Swapping antibody side chains against pro-neuregulin-1

The site on this avian pro-neuregulin-1-like target posed a mixed chemical problem: its strands and loops set acidic and basic side chains beside hydrophobic ones, so a binder had to cover nonpolar surface without leaving charges unpartnered.

Target: PPKLKEMKNQEAAVGQKLVLRCETTSEYPALRFKWLKNGKEITKKNRPENIKIPKKQKKYSELHIYRATLADAGEYACRVSSKLGNDSTKASVIITDTNESTSKIPASTEGTKTSS

Starting antibody Fv: VH: DVQLQESGPSLVKPSQTLSLTCSVTGDSITSDFWSWIRKFPGNRLEYMGFVSQKGRTVYNPSLKSRISITRDTSKNQYYLDLNSVTTEDTATYYCANASLVYWGQGTLVTVSA VL: DIVLTQSPATLSVTPGNSVSLSCRASQSVSFFLHWYQQKSHESPRLLIKYTSILLSGIPSRFSGSGSGTDFTLSINSVETEDFGMYFCQQDNNFPYTFGGGTKLEIK

Predicted structure:
């Protein structure tokens, strides 16, 4: 089955761009990638306008967040699949608002603290 | 290989601040998110919070601003401060990376008068 | 907070027999459910990530299954080294939470 590298957790200020890369350790044929936020699959139907998922490459898929907002914070997962099996990896995304010195992480989280 | 080790006092009086150090070897603390977890008597585990690669923190709301996680990148250490402790804070405290793959050995901290 | 309920609290088993440990979440955690083993005087050790993915170095007699709210850790042909505590943990939603544990002990 395919194996994924661990995805790095990310942090950015409101308005910045983020890129999450979901990458396998080797080339595998016929890989399919799926992205989720807080357990819900990101599809063309539900994808926010500021999120793009470019066409995958041989070993990876990327999720791009443009002009991040506090709503973009959360737990992002990638699942890769093939006929031989699946693997998954996750990254936590923190978004800070420098005007209010707040940070946010997955939808169930409130009362977070930032340092600067 | 990444290794984590907790250090600090084993006994803290009520109302004081519990302060612990996690020393990380085998990797830079700027390469990951780092966390504190505690295990109460009776085997209940609680994820206390983490600090990001750039020093930002996220805390379990249950700790109500009593918690502070800080770090010193020059020493490759990060720290837990838990203010205004009571006997209910008696637990074994673990440091770990935020995804809970690498754990320290744990240190028992007793809060007693 | 997402509550993870593990059952049974204690499992007594003769080595060589197979067991299943249950973890039920109060709301869906999708597949973000992980299993840890903790032996006396040791730190937790990750066994299975993302419901069913066995970590390198973990014996193949361990397996995981489930999705959403119901998850199972299975151990085929329990060995004496397997006795100890088992915890499930979710990281779908912060704060991340753990189950109350299942103690696996010799019968």
């Amino acid at each position: 089955p395919p194996k994924l590298k661990e995805m790095k957790n990310q942090e950015a200020a409101v308005g910045q761009k983020l890129v999450l890369r979901c990458e396998t350790t080797s080339e595998y044929p016929a890989l399919r990638f799926k992205w989720l936020k807080n357990g819900k699959e990101i599809t063309k139907k539900n994808r926010p306008e500021n999120i793009k998922i470019p066409k995958k490459q041989k070993k990876y898929s990327e999720l791009h967040i443009y002009r991040a907002t506090l709503a973009d914070a959360g737990e992002y997962a990638c699942r890769v699949s093939s006929k031989l099996g699946n693997d998954s990896t996750k990254a936590s995304v923190i978004i800070t608002d420098t005007n209010e010195s707040t940070s946010k992480i997955p939808a169930s989280t409130e009362g977070t603290k930032t340092s600067s | 290989d990444v290794q984590l080790q907790e250090s600090g006092p084993s006994l803290v009086k009520p109302s004081q601040t519990l302060s612990l150090t996690c020393s990380v070897t085998g990797d830079s603390i700027t390469s990951d998110f780092w966390s504190w977890i505690r295990k109460f008597p009776g085997n209940r585990l609680e994820y206390m919070g983490f600090v990001s690669q750039k020093g930002r923190t996220v805390y379990n709301p249950s700790l109500k601003s009593r918690i502070s996680i800080t770090r010193d990148t020059s020493k490759n250490q990060y720290y837990l401060d838990l203010n205004s402790v009571t006997t209910e804070d008696t637990a074994t405290y673990y440091c770990a990376n935020a995804s809970l793959v690498y754990w320290g050995q744990g240190t028992l901290v007793t809060v007693s008068a | 907070d997402i509550v993870l309920t593990q059952s049974p609290a204690t499992l007594s088993v003769t080595p060589g027999n197979s067991v299943s440990l249950s973890c039920r979440a109060s709301q869906s955690v999708s597949f973000f459910l992980h299993w840890y083993q903790q032996k006396s005087h040791e730190s937790p050790r990750l066994l299975i990530k993302y419901t069913s993915i066995l970590l390198s170095g973990i014996p193949s007699r361990f397996s995981g299954s489930g999705s959403g709210t119901d998850f199972t850790l299975s151990i085929n042909s329990v060995e004496t080294e397997d006795f100890g505590m088992y915890f499930c943990q979710q990281d779908n939603n912060f704060p991340y939470t753990f189950g109350g544990g299942t103690k696996l002990e010799i019968k």

Residues are numbered sequentially along each chain; antibody residues are marked heavy or light, and all others are the target's. Structures and outcomes alike came from computational prediction, not measurement.

In the first trial, heavy D32Q and S52H together were predicted to loosen binding relative to the starting design. Heavy Asp32 had grazed Asn9, and heavy Ser52 had hydrogen-bonded to Glu11. The variant could not be placed reliably, so neither swap could be singled out, and both were dropped.

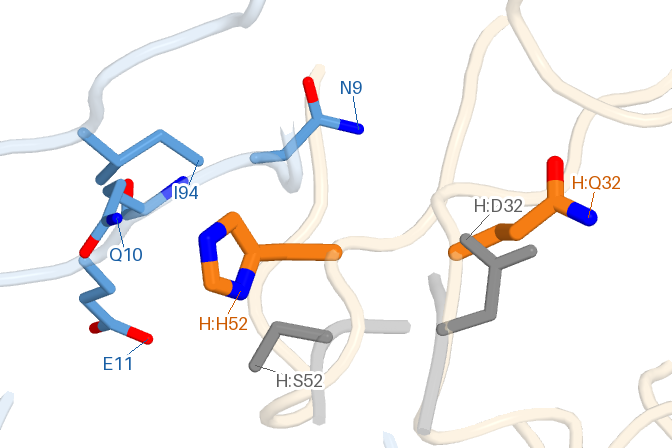
Heavy D32Q and S52H with Asn9, Gln10, Glu11 and Ile94, showing old side chains in gray, new ones in orange and target residues in blue. The close-ups each come from a single predicted structure, whose polar contacts are dashed; the text goes by what most predictions agree on, which may be fewer bonds.

Under heavy A98R, predicted binding was worse. The CDR-H3 alanine had made no consistent contact, and the arginine variant gave no dependable pose to explain the loss. The starting design stayed.

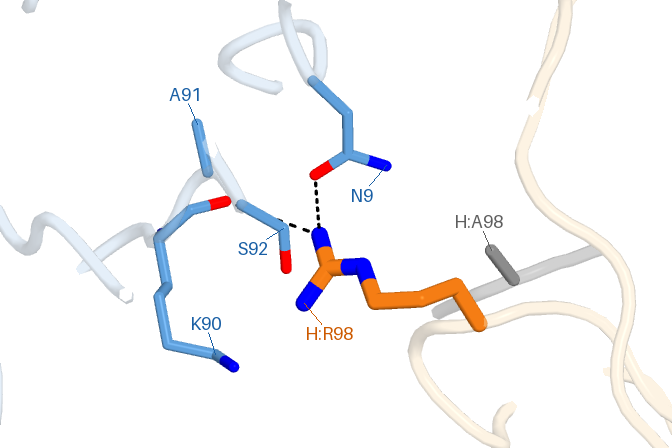
Heavy A98R with Asn9, Lys90, Ala91 and Ser92.

Versus the starting design, light N92T was predicted to be the stronger binder. In CDR-L3, the asparagine had hydrogen-bonded to the Gly39 backbone, whereas threonine only brushed Asn38 and Glu75. A salt bridge from light Lys49 to Glu6 also disappeared. These losses did not explain the gain, but the variant became the best design so far.

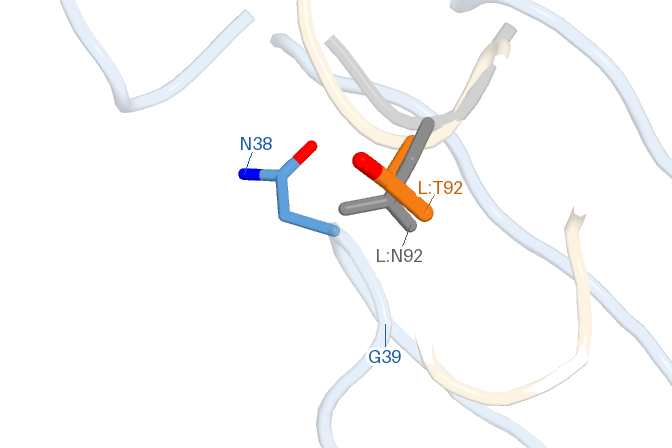
Light N92T with Asn38 and Gly39.

Once light N93S was made next door, the modelled interaction remained about as strong. Asparagine had skimmed Asn38 and Glu75, and serine skimmed only Glu75, suggesting that little depended on this side chain. The swap was not kept.

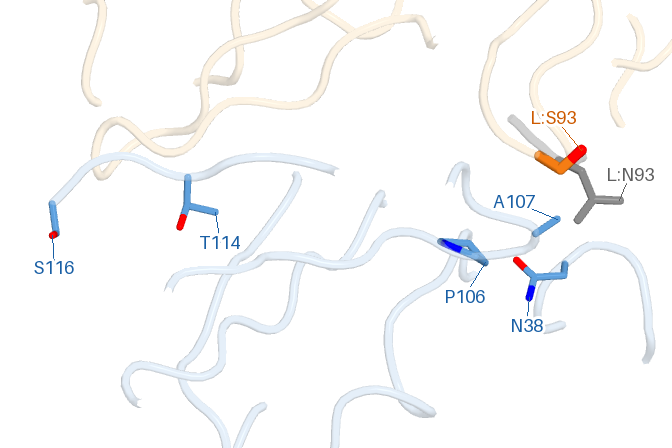
Light N93S with Asn38, Pro106 and Ala107.

When heavy S52G was introduced, predicted binding was essentially unchanged. Removing the CDR-H2 hydroxyl cost its hydrogen bond to Glu11, but the pose shifted and heavy Gln53 and Arg56 gained backbone hydrogen bonds to that glutamate, perhaps compensating. Serine was retained.

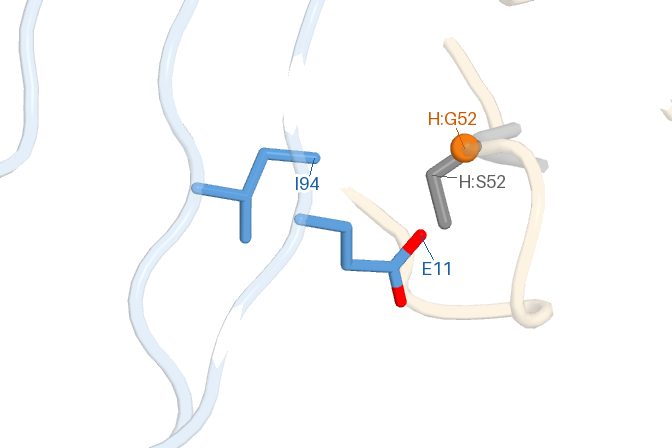
Heavy S52G with Glu11 and Ile94.

Benchmarked against the best design so far, heavy K54R ranked about equally for predicted binding. Both long, basic side chains lay against Glu11, and both residues made a backbone hydrogen bond to it, so the two seemed interchangeable. Light Asn93 also picked up contact with Ser108, but the swap was set aside.

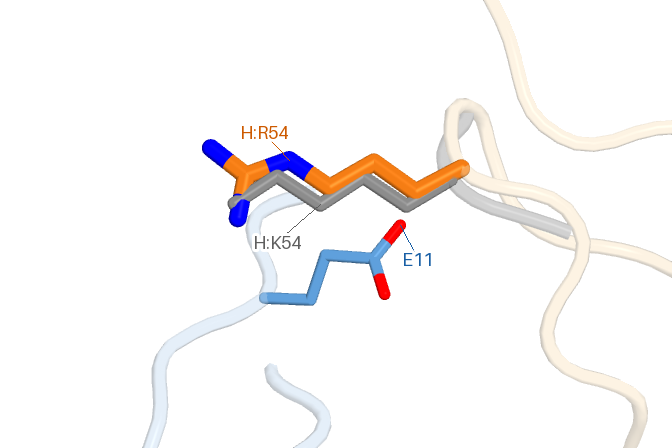
Heavy K54R with Glu11.

Engineered into the best design so far, light D91S loosened modelled binding. The CDR-L3 aspartate had rested against Lys90 and formed a salt bridge with it; neutral serine hardly reached Lys90 or Glu75. In the shifted pose, light Phe32 also left Lys90. A new salt bridge from heavy Arg56 to Glu11 apparently could not make up for this, and aspartate stayed.

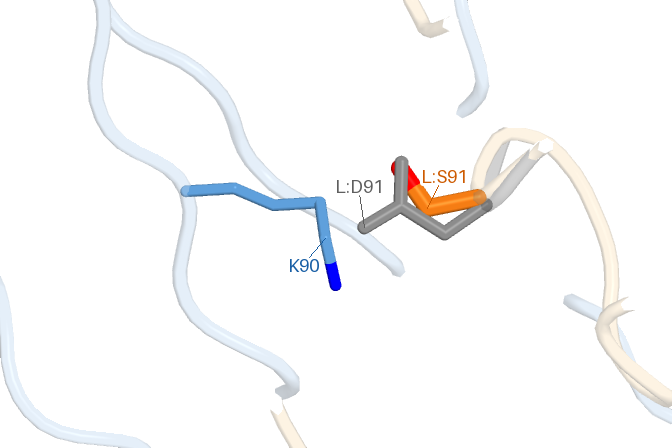
Light D91S with Lys90.

Under heavy F50V and light P95Q together, predicted binding was far better. Heavy Phe50 had leaned on Ile94, while valine made no lasting contact, and neither did proline or glutamine at light 95. The pose moved: heavy Gln53 hydrogen-bonded to the Asn9 backbone and light Phe94 settled onto Gly74 and Glu75. Light Phe32 and Tyr50 came off Lys90, and light Tyr96 lost its hydrogen bond to Ser92. The benefit was plausibly an indirect reseating of the antibody, though neither swap was tested alone. Both were carried forward.

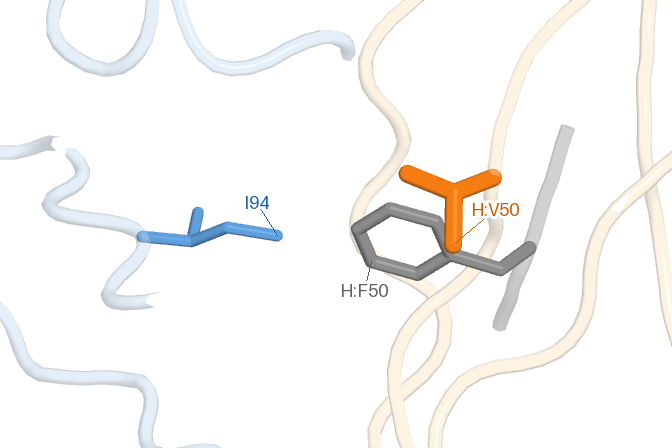
Heavy F50V with Ile94.

Versus this new best design, the variant with heavy V58N and light Y50S was predicted to be a far weaker binder. Heavy Val58 had covered Ile94, which polar asparagine failed to do. In CDR-L2, light Tyr50 had lain across Ser88 and Thr89, whereas serine offered only a hydrogen bond to Ser88. The pose shifted, and light Thr92 gained a backbone hydrogen bond to Gly39 as light Phe32 left it. Lost packing at either swapped position could have been responsible, and neither swap was kept.

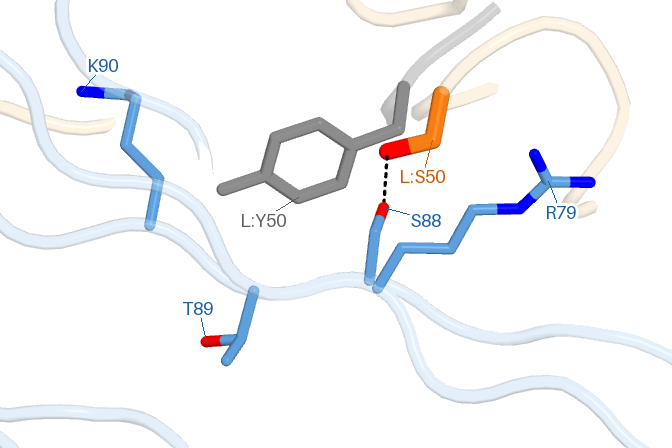
Light Y50S with Arg79, Ser88, Thr89 and Lys90.

Once heavy F33E was made, the predicted interaction was severely undermined. The CDR-H1 phenyl ring had spanned Asn9, Gln10, Ser92 and Ile94, and the glutamate variant had no trustworthy pose. A carboxylate was presumably a poor substitute for a broad nonpolar face on this uncharged patch, and phenylalanine remained.

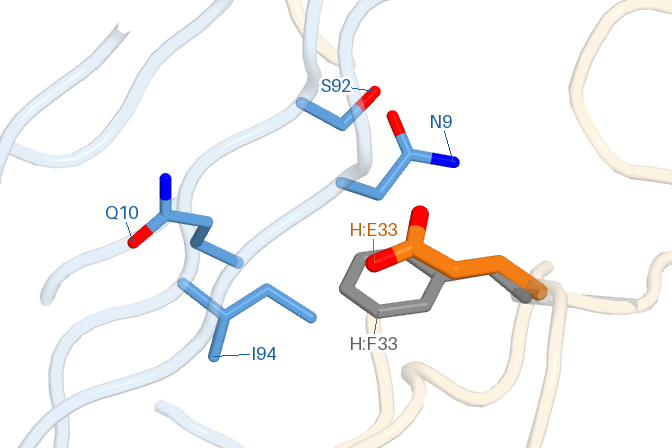
Heavy F33E, with the variant laid onto the earlier design's pose, beside Asn9, Gln10, Ser92 and Ile94.

When heavy V58Y was introduced, computed binding was weakened. Tyrosine kept valine's contact with Ile94 and added a hydrogen bond to Glu11, but the pose changed. Although the light chain gained contacts with Lys90, heavy Asp32 lost its hydrogen bond to Asn9, heavy Phe33 left Ser92, and heavy Lys54 lost its backbone bond to Glu11. The larger ring may have displaced these neighbors, and valine was kept.

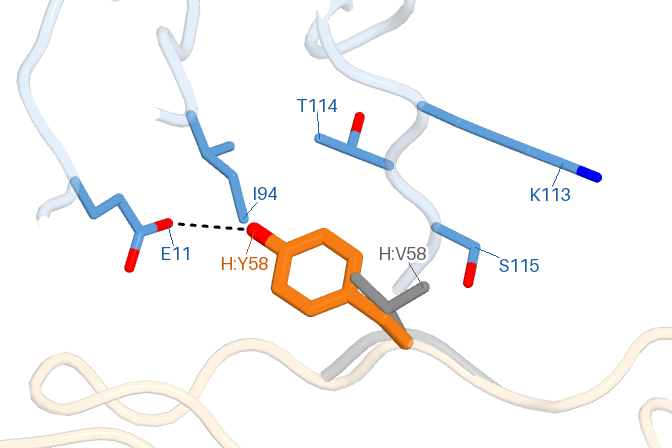
Heavy V58Y, with the old binder laid onto the new pose, beside Glu11, Ile94 and Lys113.

Benchmarked against the best design so far, heavy S31W ranked lower for predicted binding. Serine and tryptophan alike only grazed Lys8, so the bulky indole found no new surface. The pose shifted and light Phe94 reached Ile94, but the contacts gave no clear cause for the decline. The swap was discarded.

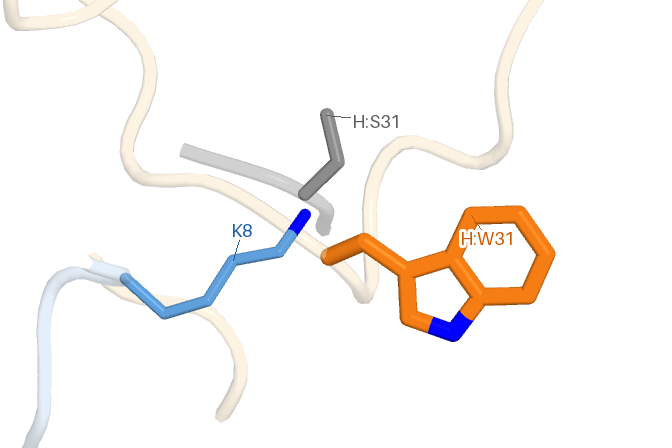
Heavy S31W with Lys8.

Engineered into the best design so far, heavy A98R was this time predicted to tighten binding. Alanine had only brushed Asn9, whereas arginine's long, positive side chain formed a salt bridge with Glu75 and a hydrogen bond to Ser92. Light Phe94 also gained Ala73 and Ile94. The same swap had fared worse in the starting design, so the intervening light N92T, heavy F50V and light P95Q, singly or together, had probably created a setting that suited it. It was carried forward.

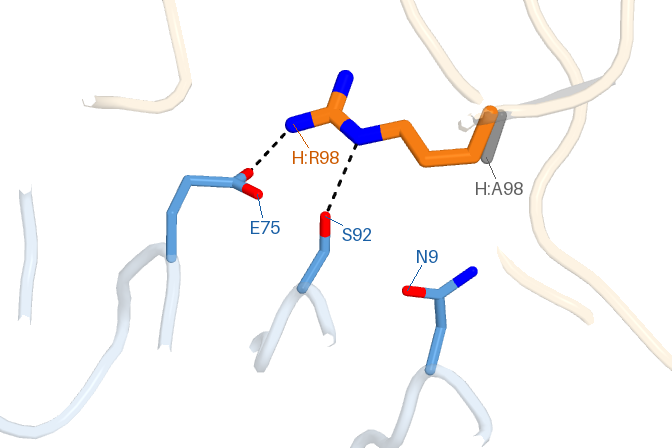
Heavy A98R with Asn9, Glu75 and Ser92.

Under light D91K, predicted binding was far worse. Lysine still lay against Lys90 but could not form aspartate's salt bridge, and heavy Arg98 now sat close to Lys90 too. Clustered positive charge likely explained why reversing the charge cost more than removing it with serine had. Aspartate stayed.

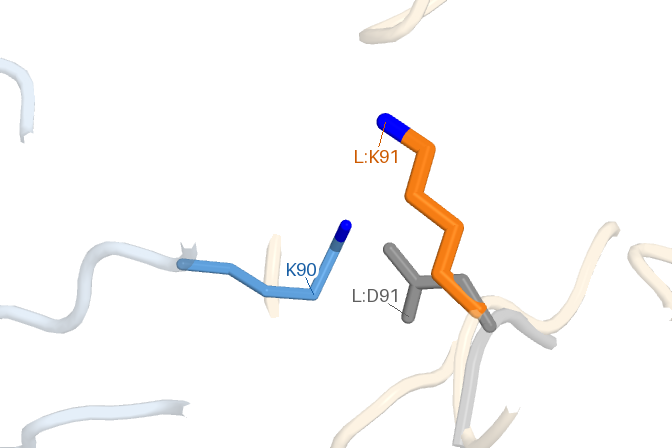
Light D91K with Lys90.

Versus the best design so far, the variant with heavy Q53K and light N93G was predicted to bind about equally well. Heavy Gln53 had by then only skimmed Asn9 and Glu11, while lysine hydrogen-bonded to the Asn9 backbone. Glycine, like asparagine, made only slight contact with Asn38 and Glu75. Light Lys49 gained a salt bridge to Asp87, but light Phe94 and Tyr96 no longer packed against Glu75. Gains and losses may have cancelled, and neither swap was kept.

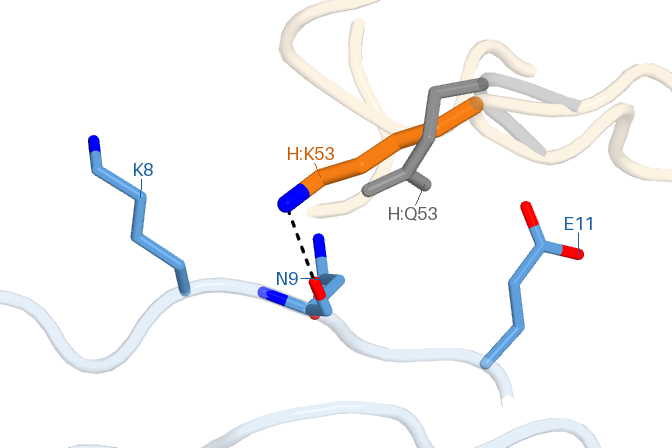
Heavy Q53K with Lys8, Asn9 and Glu11.

The overall best design carried heavy F50V and A98R with light N92T and P95Q. It had a confidently modelled interface and was predicted to bind far better than the start.

Final design: VH: DVQLQESGPSLVKPSQTLSLTCSVTGDSITSDFWSWIRKFPGNRLEYMGVVSQKGRTVYNPSLKSRISITRDTSKNQYYLDLNSVTTEDTATYYCANRSLVYWGQGTLVTVSA VL: DIVLTQSPATLSVTPGNSVSLSCRASQSVSFFLHWYQQKSHESPRLLIKYTSILLSGIPSRFSGSGSGTDFTLSINSVETEDFGMYFCQQDTNFQYTFGGGTKLEIK

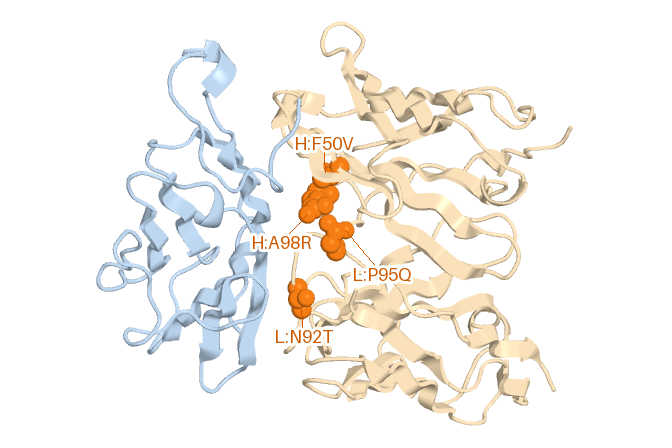
The whole final complex, with the target in pale blue, the binder in pale orange and side chains that differ from the start as orange spheres.

The predictions favored complementary charges at two target residues: an acid at light 91 for Lys90 and, once the three earlier swaps were present, arginine at heavy 98 for Glu75 and Ser92. Light Tyr96 hydrogen-bonded to both Glu75 and Lys90. Around Ile94, they favored an aromatic ring at heavy 33 and a compact hydrophobe at heavy 58, with valine at heavy 50 supported only alongside glutamine at light 95. Threonine was preferred to asparagine at light 92.

Further aromatic packing came from light Phe94 on Ala73 through Glu75, light Phe31 and Phe32 around Leu36, and light Tyr50 on Ser88 and Thr89, though none was swapped alone. Heavy 52, heavy 54 and light 93 tolerated glycine, arginine and serine respectively. The predictions argued against removing or reversing the charge at light 91, putting an acid at heavy 33, and adding large rings at heavy 31 or 58.